# Side-chain substitutions in a nanobody against RelE

The target was the bacterial addiction module toxin RelE.

Target sequence: MRPYLVRPTAAVDIARAYAWYERQRDGLGEEFLVENRAAMQAVVEAPTAYAVLHRQTRRALVRRFPYGLFFRLMDDVVVFVACFHTRRRPESWKRRG

Starting nanobody, numbered sequentially along its chain: QVQLVESGGGLVQAGGTLKLSCAASGSISSMDALAWYRQAPGKQRELVASIIIGDVTYYADSVKGRFTISKDNAENTLYLRMNSLKPEDTAVYYCKAFVIRGGRTYGYWGQGTQVTVSS

Co-folded model of the target and the binder:
Amino acid sequence: MRPYLVRPTAAVDIARAYAWYERQRDGLGEEFLVENRAAMQAVVEAPTAYAVLHRQTRRALVRRFPYGLFFRLMDDVVVFVACFHTRRRPESWKRRG
Amino acid sequence: QVQLVESGGGLVQAGGTLKLSCAASGSISSMDALAWYRQAPGKQRELVASIIIGDVTYYADSVKGRFTISKDNAENTLYLRMNSLKPEDTAVYYCKAFVIRGGRTYGYWGQGTQVTVSS
Repeated sequence: MRPYLVRPTAAVDIARAYAWYERQRDGLGEEFLVENRAAMQAVVEAPTAYAVLHRQTRRALVRRFPYGLFFRLMDDVVVFVACFHTRRRPESWKRRG
Repeated sequence: QVQLVESGGGLVQAGGTLKLSCAASGSISSMDALAWYRQAPGKQRELVASIIIGDVTYYADSVKGRFTISKDNAENTLYLRMNSLKPEDTAVYYCKAFVIRGGRTYGYWGQGTQVTVSS
């Protein structure tokens, strides 16, 4: 299995999304974690199946939830750099490295 | 299969401190989310604090700076230290553990512990 890293800023993004959904309904944040885990696994399996959006950054959509999981493929290592709501401005994830 | 038991609640005056414990009957080190919730009379249960994705902590705005969530993996115990308590913190506090394992999900709730903050 290809190695991967979750940058601290991406982990914080995921945690914030989890908490927001959990405040909407008990267990909804957990459903988000399930779909986010599935998206991460799909990316690690086939990172080049996702188009480059800007420089080296690619995006996988999280199922059921309006979130994009942003990553880079660096020397066969997948590096997750952000997890943002799809309506968030591109400048936010372009600063992530 | 994992049982959670809260303790450490009680009656305290405003400005006081309490430390809640949530003892688990199994390992908490592999949980995807560990959290404290609370439910005040007449209100919906709300997330207070959580530890997720390893050790990322989150706090509700109403408790940020006053409450600290922590865990002890060796003792399989989740903690909530509550400082500068206010009457509006009065609630039943619940711990929850959540894990994704082998494509399945497992969630475990404690029975709750009462915290009452008198003015």

All structures and binding effects described here were computed, not measured.

## 1. Positions 50 and 100

The short version for asparagine in place of the binder's Ser50, with leucine in place of Ile100: likely far worse binding. Ser50, in CDR2, had only grazed the target's Tyr18, while Ile100, in CDR3, had packed against the target's Leu33, Val34 and Arg37. No reliable pose emerged. Leucine branches differently from isoleucine and may have fitted that patch poorly, but the larger asparagine could also have been responsible.

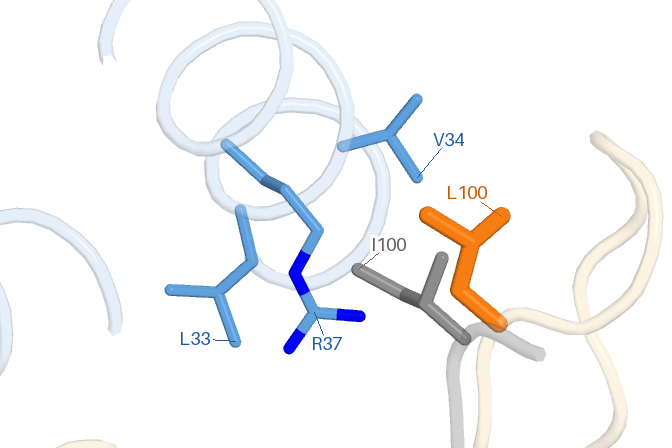
Leucine in place of Ile100 beside the target's Leu33, Val34 and Arg37, with the old side chain gray, the new one orange and target residues blue. These views use one predicted model apiece and draw its polar contacts as dashes; the text follows the consensus of the predictions, so the two can differ.

## 2. Positions 58 and 96

With arginine in place of the binder's Tyr58 and tyrosine in place of Lys96, binding was predicted to weaken sharply. Tyr58, in CDR2, had rested on the target's Ala19 and hydrogen-bonded to its Arg23. Lys96, in CDR3, had formed a salt bridge with the target's Glu30. The variant could not be placed with confidence, perhaps because it set one positive charge near another while removing a favorable charge pair.

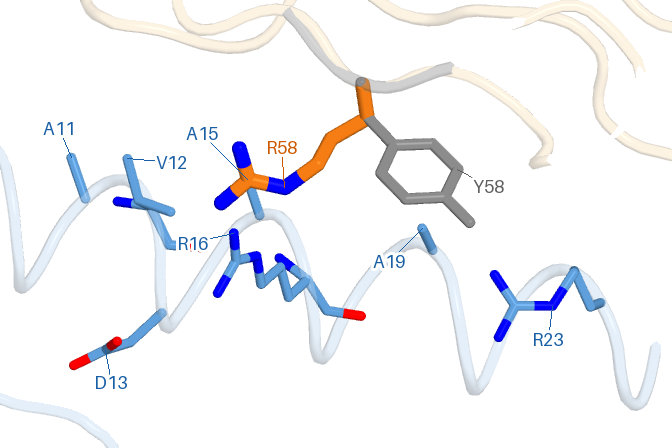
Arginine in place of Tyr58, overlaid on the earlier pose near the target's Ala15, Ala19 and Arg23.

## 3. Positions 53 and 98

Alanine in place of Ile53 and arginine in place of Phe98 yielded a binder expected to grip far less firmly than the running best. Ile53, in CDR2, had touched the target's Ile14, and Phe98, in CDR3, had lain against its Glu30 and Leu33. The new pose was uncertain, but both substitutions plausibly gave up hydrophobic packing.

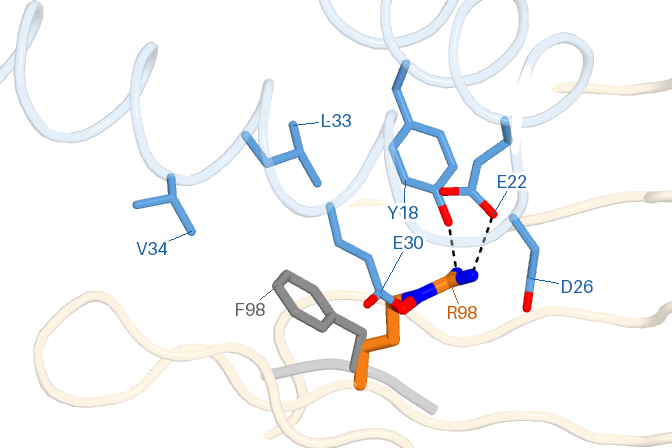
Arginine in place of Phe98, with target residues including Glu30 and Leu33.

## 4. Positions 58 and 100

The variant with leucine in place of the binder's Tyr58 and valine in place of Ile100 probably bound much worse. Leu58 met the target's Ala15 instead of Ala19 and could not hydrogen-bond to Arg23. Val100 kept the target's Val34 and made a backbone hydrogen bond to Arg37, but stopped packing on Leu33 and Arg37. The binder's Ala33 also lost the target's Tyr18. The smaller side chains apparently covered too little surface.

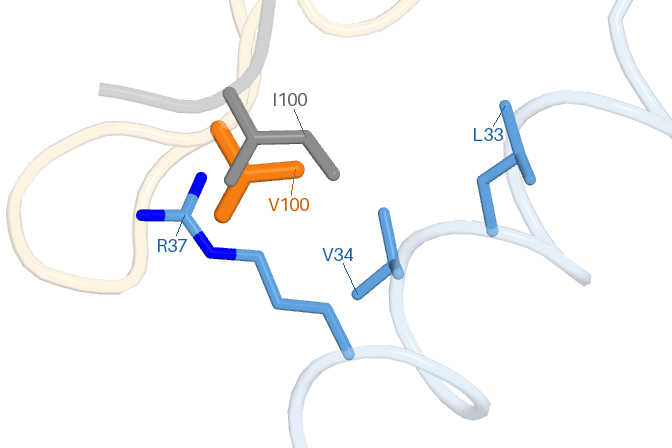
Valine in place of Ile100, with the target's Leu33, Val34 and Arg37.

## 5. Positions 50 and 98

After asparagine was put in place of Ser50 and tryptophan in place of Phe98, the binder was predicted to hold on far more loosely than the running best. No dependable pose was found. Both side chains had grown, so crowding was possible, either near the target's Tyr18 or where Phe98 had met its Glu30 and Leu33.

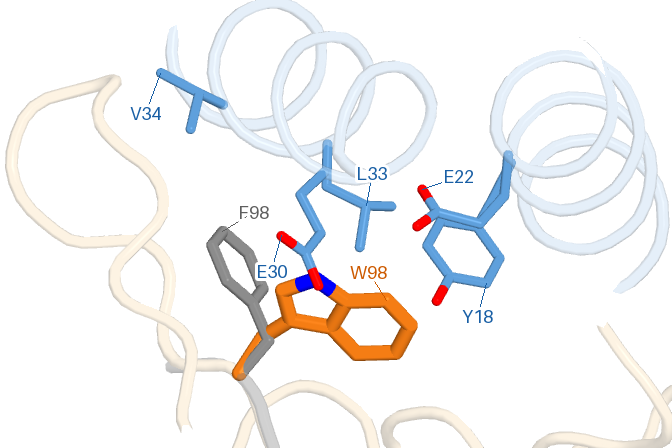
Tryptophan in place of Phe98, overlaid on the earlier pose near the target's Tyr18, Glu30 and Leu33.

## 6. Positions 52 and 53

The short version for valine in place of the binder's Ile52, with leucine in place of Ile53: likely better binding. Val52 kept the target's Ala15 and Tyr18 and added Leu33, while Leu53 kept Ile14 and added Ala11. The binder's framework Tyr37 stopped packing on the target's Glu22. Together, the reshaped CDR2 side chains seemed to fit this nonpolar helical surface more closely, and the variant became the running best.

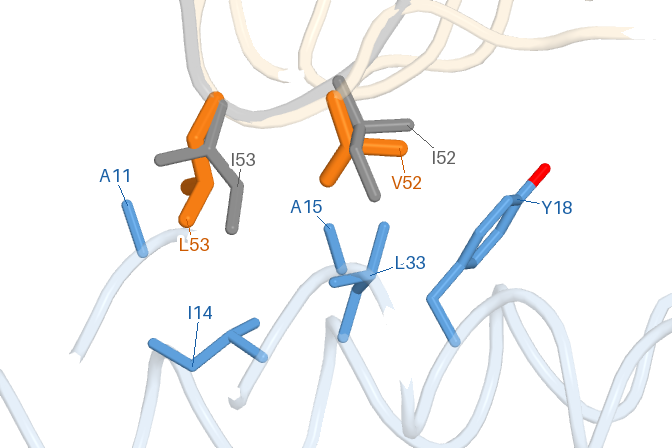
Valine in place of Ile52 and leucine in place of Ile53, with the target's Ala11, Ile14, Ala15, Tyr18 and Leu33.

## 7. Position 105

With serine in place of Thr105 in the binder's CDR3, binding was expected to strengthen. Both residues only brushed the target's Val34, so local contacts did not explain the gain. Elsewhere, the framework's Tyr37 and Leu47 now packed on the target's Glu22, suggesting a small adjustment in seating. Ser105 was carried forward.

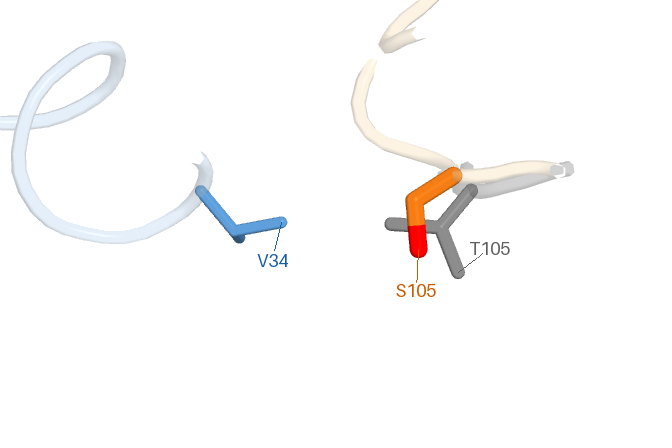
Serine in place of Thr105, with the target's Val34.

## 8. Positions 52 and 100

Aspartate in place of Val52 and leucine in place of Ile100 gave a binder with a far weaker predicted grip than the running best. Its placement was unresolved. Val52 had nestled among the target's Ala15, Tyr18 and Leu33, where burying a charge would probably be costly. Leu100 might also have disturbed packing around the target's Val34.

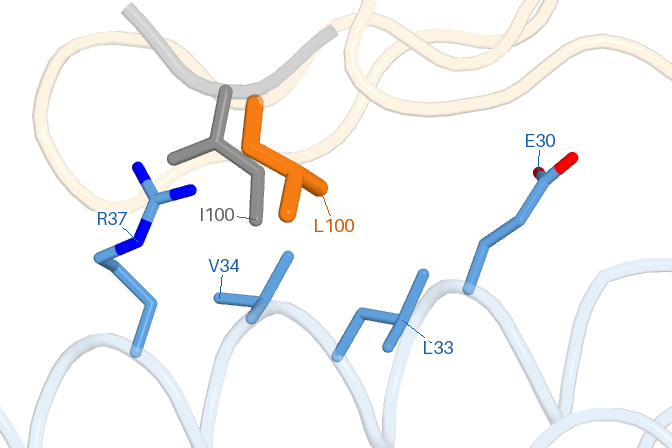
Leucine in place of Ile100, overlaid on the earlier pose with the target's Glu30, Leu33, Val34 and Arg37.

## 9. Position 96

The variant with only tyrosine in place of the binder's Lys96 probably bound far worse. Lysine had both packed against the target's Glu30 and paired with its charge, and with tyrosine no credible pose remained. A rigid, neutral ring cannot form that salt bridge, and this substitution alone could have accounted for the second variant's outcome.

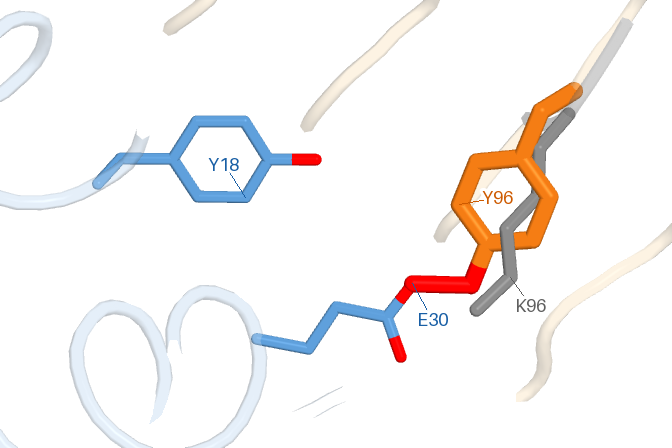
Tyrosine in place of Lys96, with the target's Tyr18 and Glu30.

## 10. Positions 56 and 98

After isoleucine was put in place of Val56 and glutamate in place of Phe98, the binder's computed hold was much looser than that of the running best. Val56, in CDR2, had fitted against the target's Ala11, Val12 and Ala15. With no trustworthy pose, the cause stayed open: isoleucine may have crowded that site, or Glu98 may have repelled the target's Glu30.

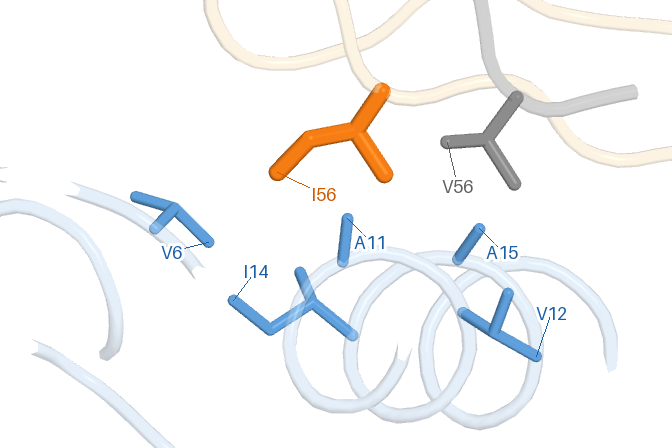
Isoleucine in place of Val56, with target residues including Ala11, Val12 and Ala15.

## 11. Position 33

The short version for leucine in place of Ala33 in the binder's CDR1: likely worse binding. Like alanine, leucine packed on the target's Tyr18, but the surrounding contacts changed. The binder's Tyr37 gained a hydrogen bond to Tyr18 and Leu47 packed on it, while both stopped packing on the target's Glu22. The binder's Val52 lost Tyr18. The extra bulk seemed to disturb a snug arrangement, and Ala33 stayed.

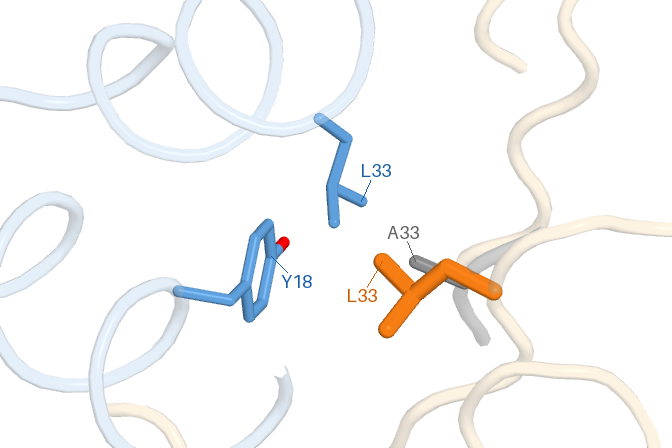
Leucine in place of Ala33, with the target's Tyr18 and Leu33.

## 12. Positions 33 and 98

With threonine in place of the binder's Ala33 and methionine in place of Phe98, predicted binding stayed about the same. Thr33 still touched the target's Tyr18. Met98 kept the target's Glu30 but lost Leu33, and the binder's Lys96 stopped packing on Glu30 while keeping its salt bridge. A small residue at 33 and a flexible, nonpolar one at 98 appeared tolerable together, but neither was adopted.

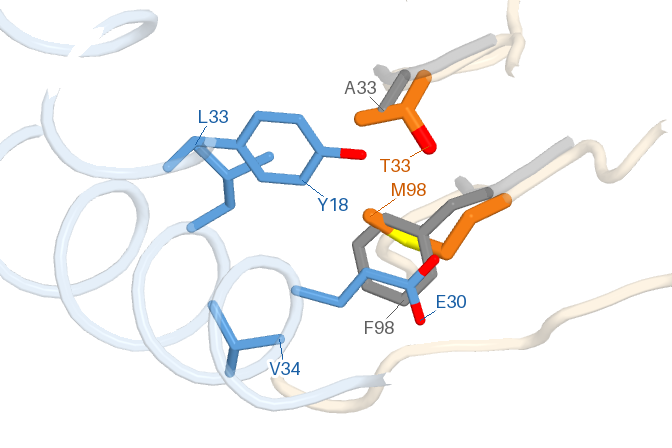
Methionine in place of Phe98 and threonine in place of Ala33, with the target's Tyr18, Glu30, Leu33 and Val34.

## 13. Positions 98 and 100

Methionine in place of Phe98 and tryptophan in place of Ile100 produced a binder expected to grip much less firmly than the running best. No pose could be assigned confidently. Since Met98 had been tolerated alongside Thr33, suspicion fell on tryptophan, perhaps too bulky for isoleucine's place against the target's Leu33, Val34 and Arg37.

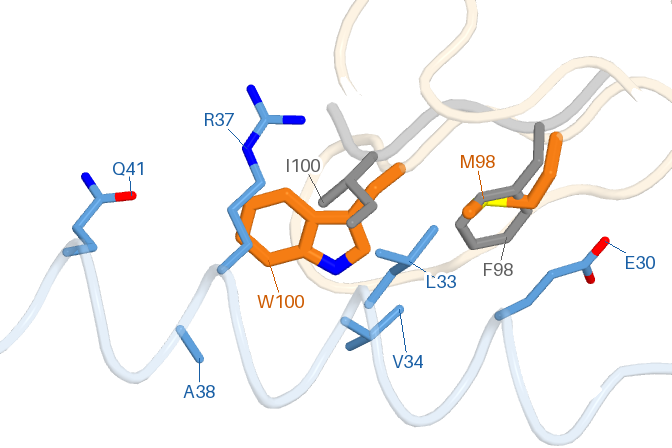
Tryptophan in place of Ile100 and methionine in place of Phe98, with target residues including Glu30, Leu33, Val34 and Arg37.

## 14. Positions 33 and 35

The variant with glutamate in place of the binder's Ala33 and methionine in place of Ala35 probably bound much worse. The pose shifted. Glu33 left the target's Tyr18 for Leu33, while Met35, also in CDR1, packed on Tyr18, which Ala35 had scarcely reached. The binder's Tyr37 and Leu47 gained contacts with Tyr18, and Leu53 with the target's Val6. However, Tyr37 lost its hydrogen bond and packing with the target's Glu22, and the binder's Arg45 lost its salt bridge to Asp26. Added bulk had apparently displaced these framework anchors.

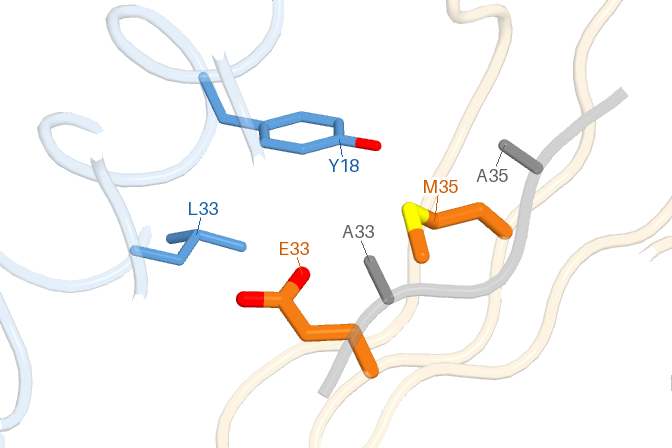
Glutamate in place of Ala33 and methionine in place of Ala35, with the target's Tyr18 and Leu33.

## 15. Positions 35 and 53

After histidine was put in place of Ala35 and phenylalanine in place of Leu53, the binder was modelled as holding on far more loosely than the running best. His35 packed on and hydrogen-bonded to the target's Tyr18. Phe53 kept the target's Ile14 but traded Ala11 for Leu33. These contacts did not readily explain so large a decline, though either ring may have fitted awkwardly.

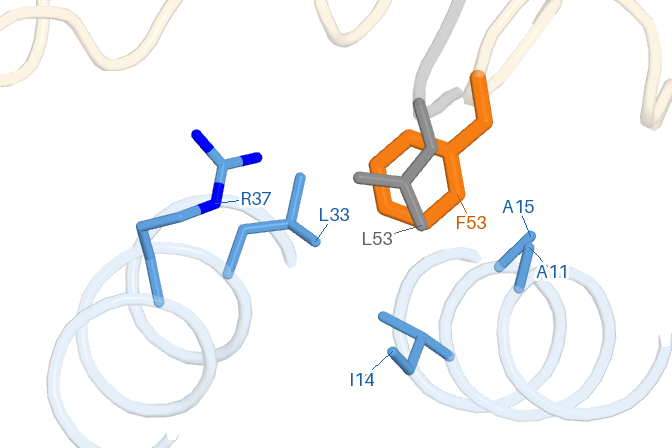
Phenylalanine in place of Leu53, with target residues including Ala11, Ile14 and Leu33.

## 16. Positions 53 and 58

The short version for methionine in place of the binder's Leu53, with tryptophan in place of Tyr58: likely better binding. Met53 kept the target's Ala11 and Ile14 and reached its Val6. Tyr58 had by then touched only the target's Ala19, whereas Trp58 also packed on Arg23. In the binder's framework, Glu46 gained a salt bridge and Leu47 a backbone hydrogen bond to Arg23, and Tyr37 packed on the target's Asp26. A flexible chain and a broader ring seemed together to extend the interface, and both were kept.

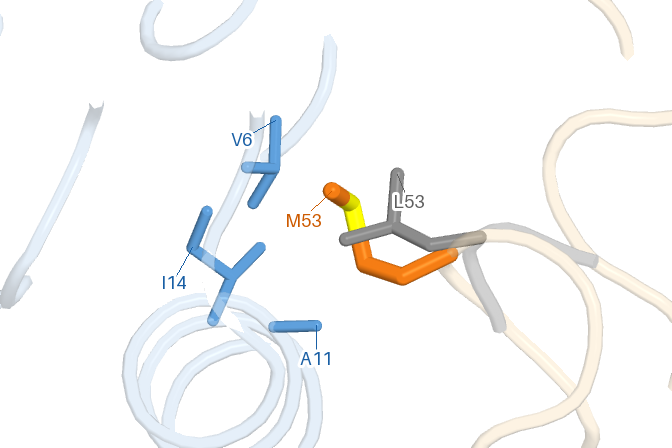
Methionine in place of Leu53, with the target's Val6, Ala11 and Ile14.

## The resulting design

The best design overall carried Val52, Met53, Trp58 and Ser105. It had a confidently modelled interface and was predicted to bind far better than the starting nanobody.

Final sequence: QVQLVESGGGLVQAGGTLKLSCAASGSISSMDALAWYRQAPGKQRELVASIVMGDVTWYADSVKGRFTISKDNAENTLYLRMNSLKPEDTAVYYCKAFVIRGGRSYGYWGQGTQVTVSS

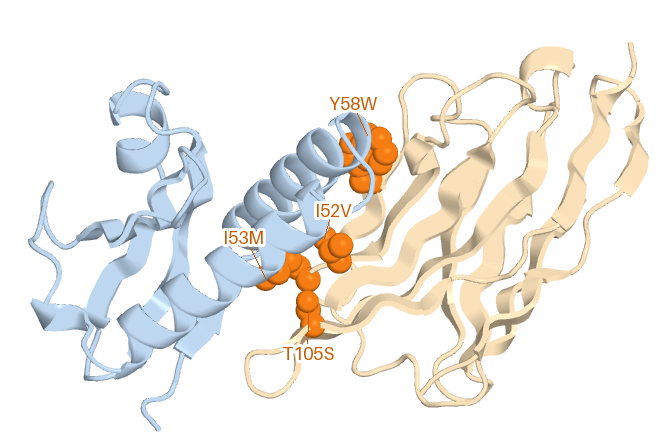
The final complex, with the target pale blue, the binder pale orange and side chains differing from the start as orange spheres.

## What RelE wanted from a binder

The predictions favored nonpolar CDR2 side chains along the target helix running from Ala11 to Arg23: valine at binder positions 52 and 56, leucine or methionine at 53, and a large aromatic at 58. Against the target's Glu30, Leu33 and Val34, they favored phenylalanine or methionine at 98 and isoleucine at 100. Serine was preferred to threonine at the peripheral position 105.

Polar anchors completed the modelled interface. The binder's Lys96 paired with the target's Glu30, Asp32 with Arg37, Arg45 with Asp26, Glu46 with Arg23, and Tyr37 with Glu22. Of these binder residues, only Lys96 was tested by substitution.

The predictions argued against losing that lysine, enlarging the small residues at 33, 35 and 50 much beyond their size around the target's Tyr18, or putting charges at 52 and 98. Most substitutions came in pairs, so the warnings against Tyr96 and Leu33 in the binder, each tested alone, were the firmest.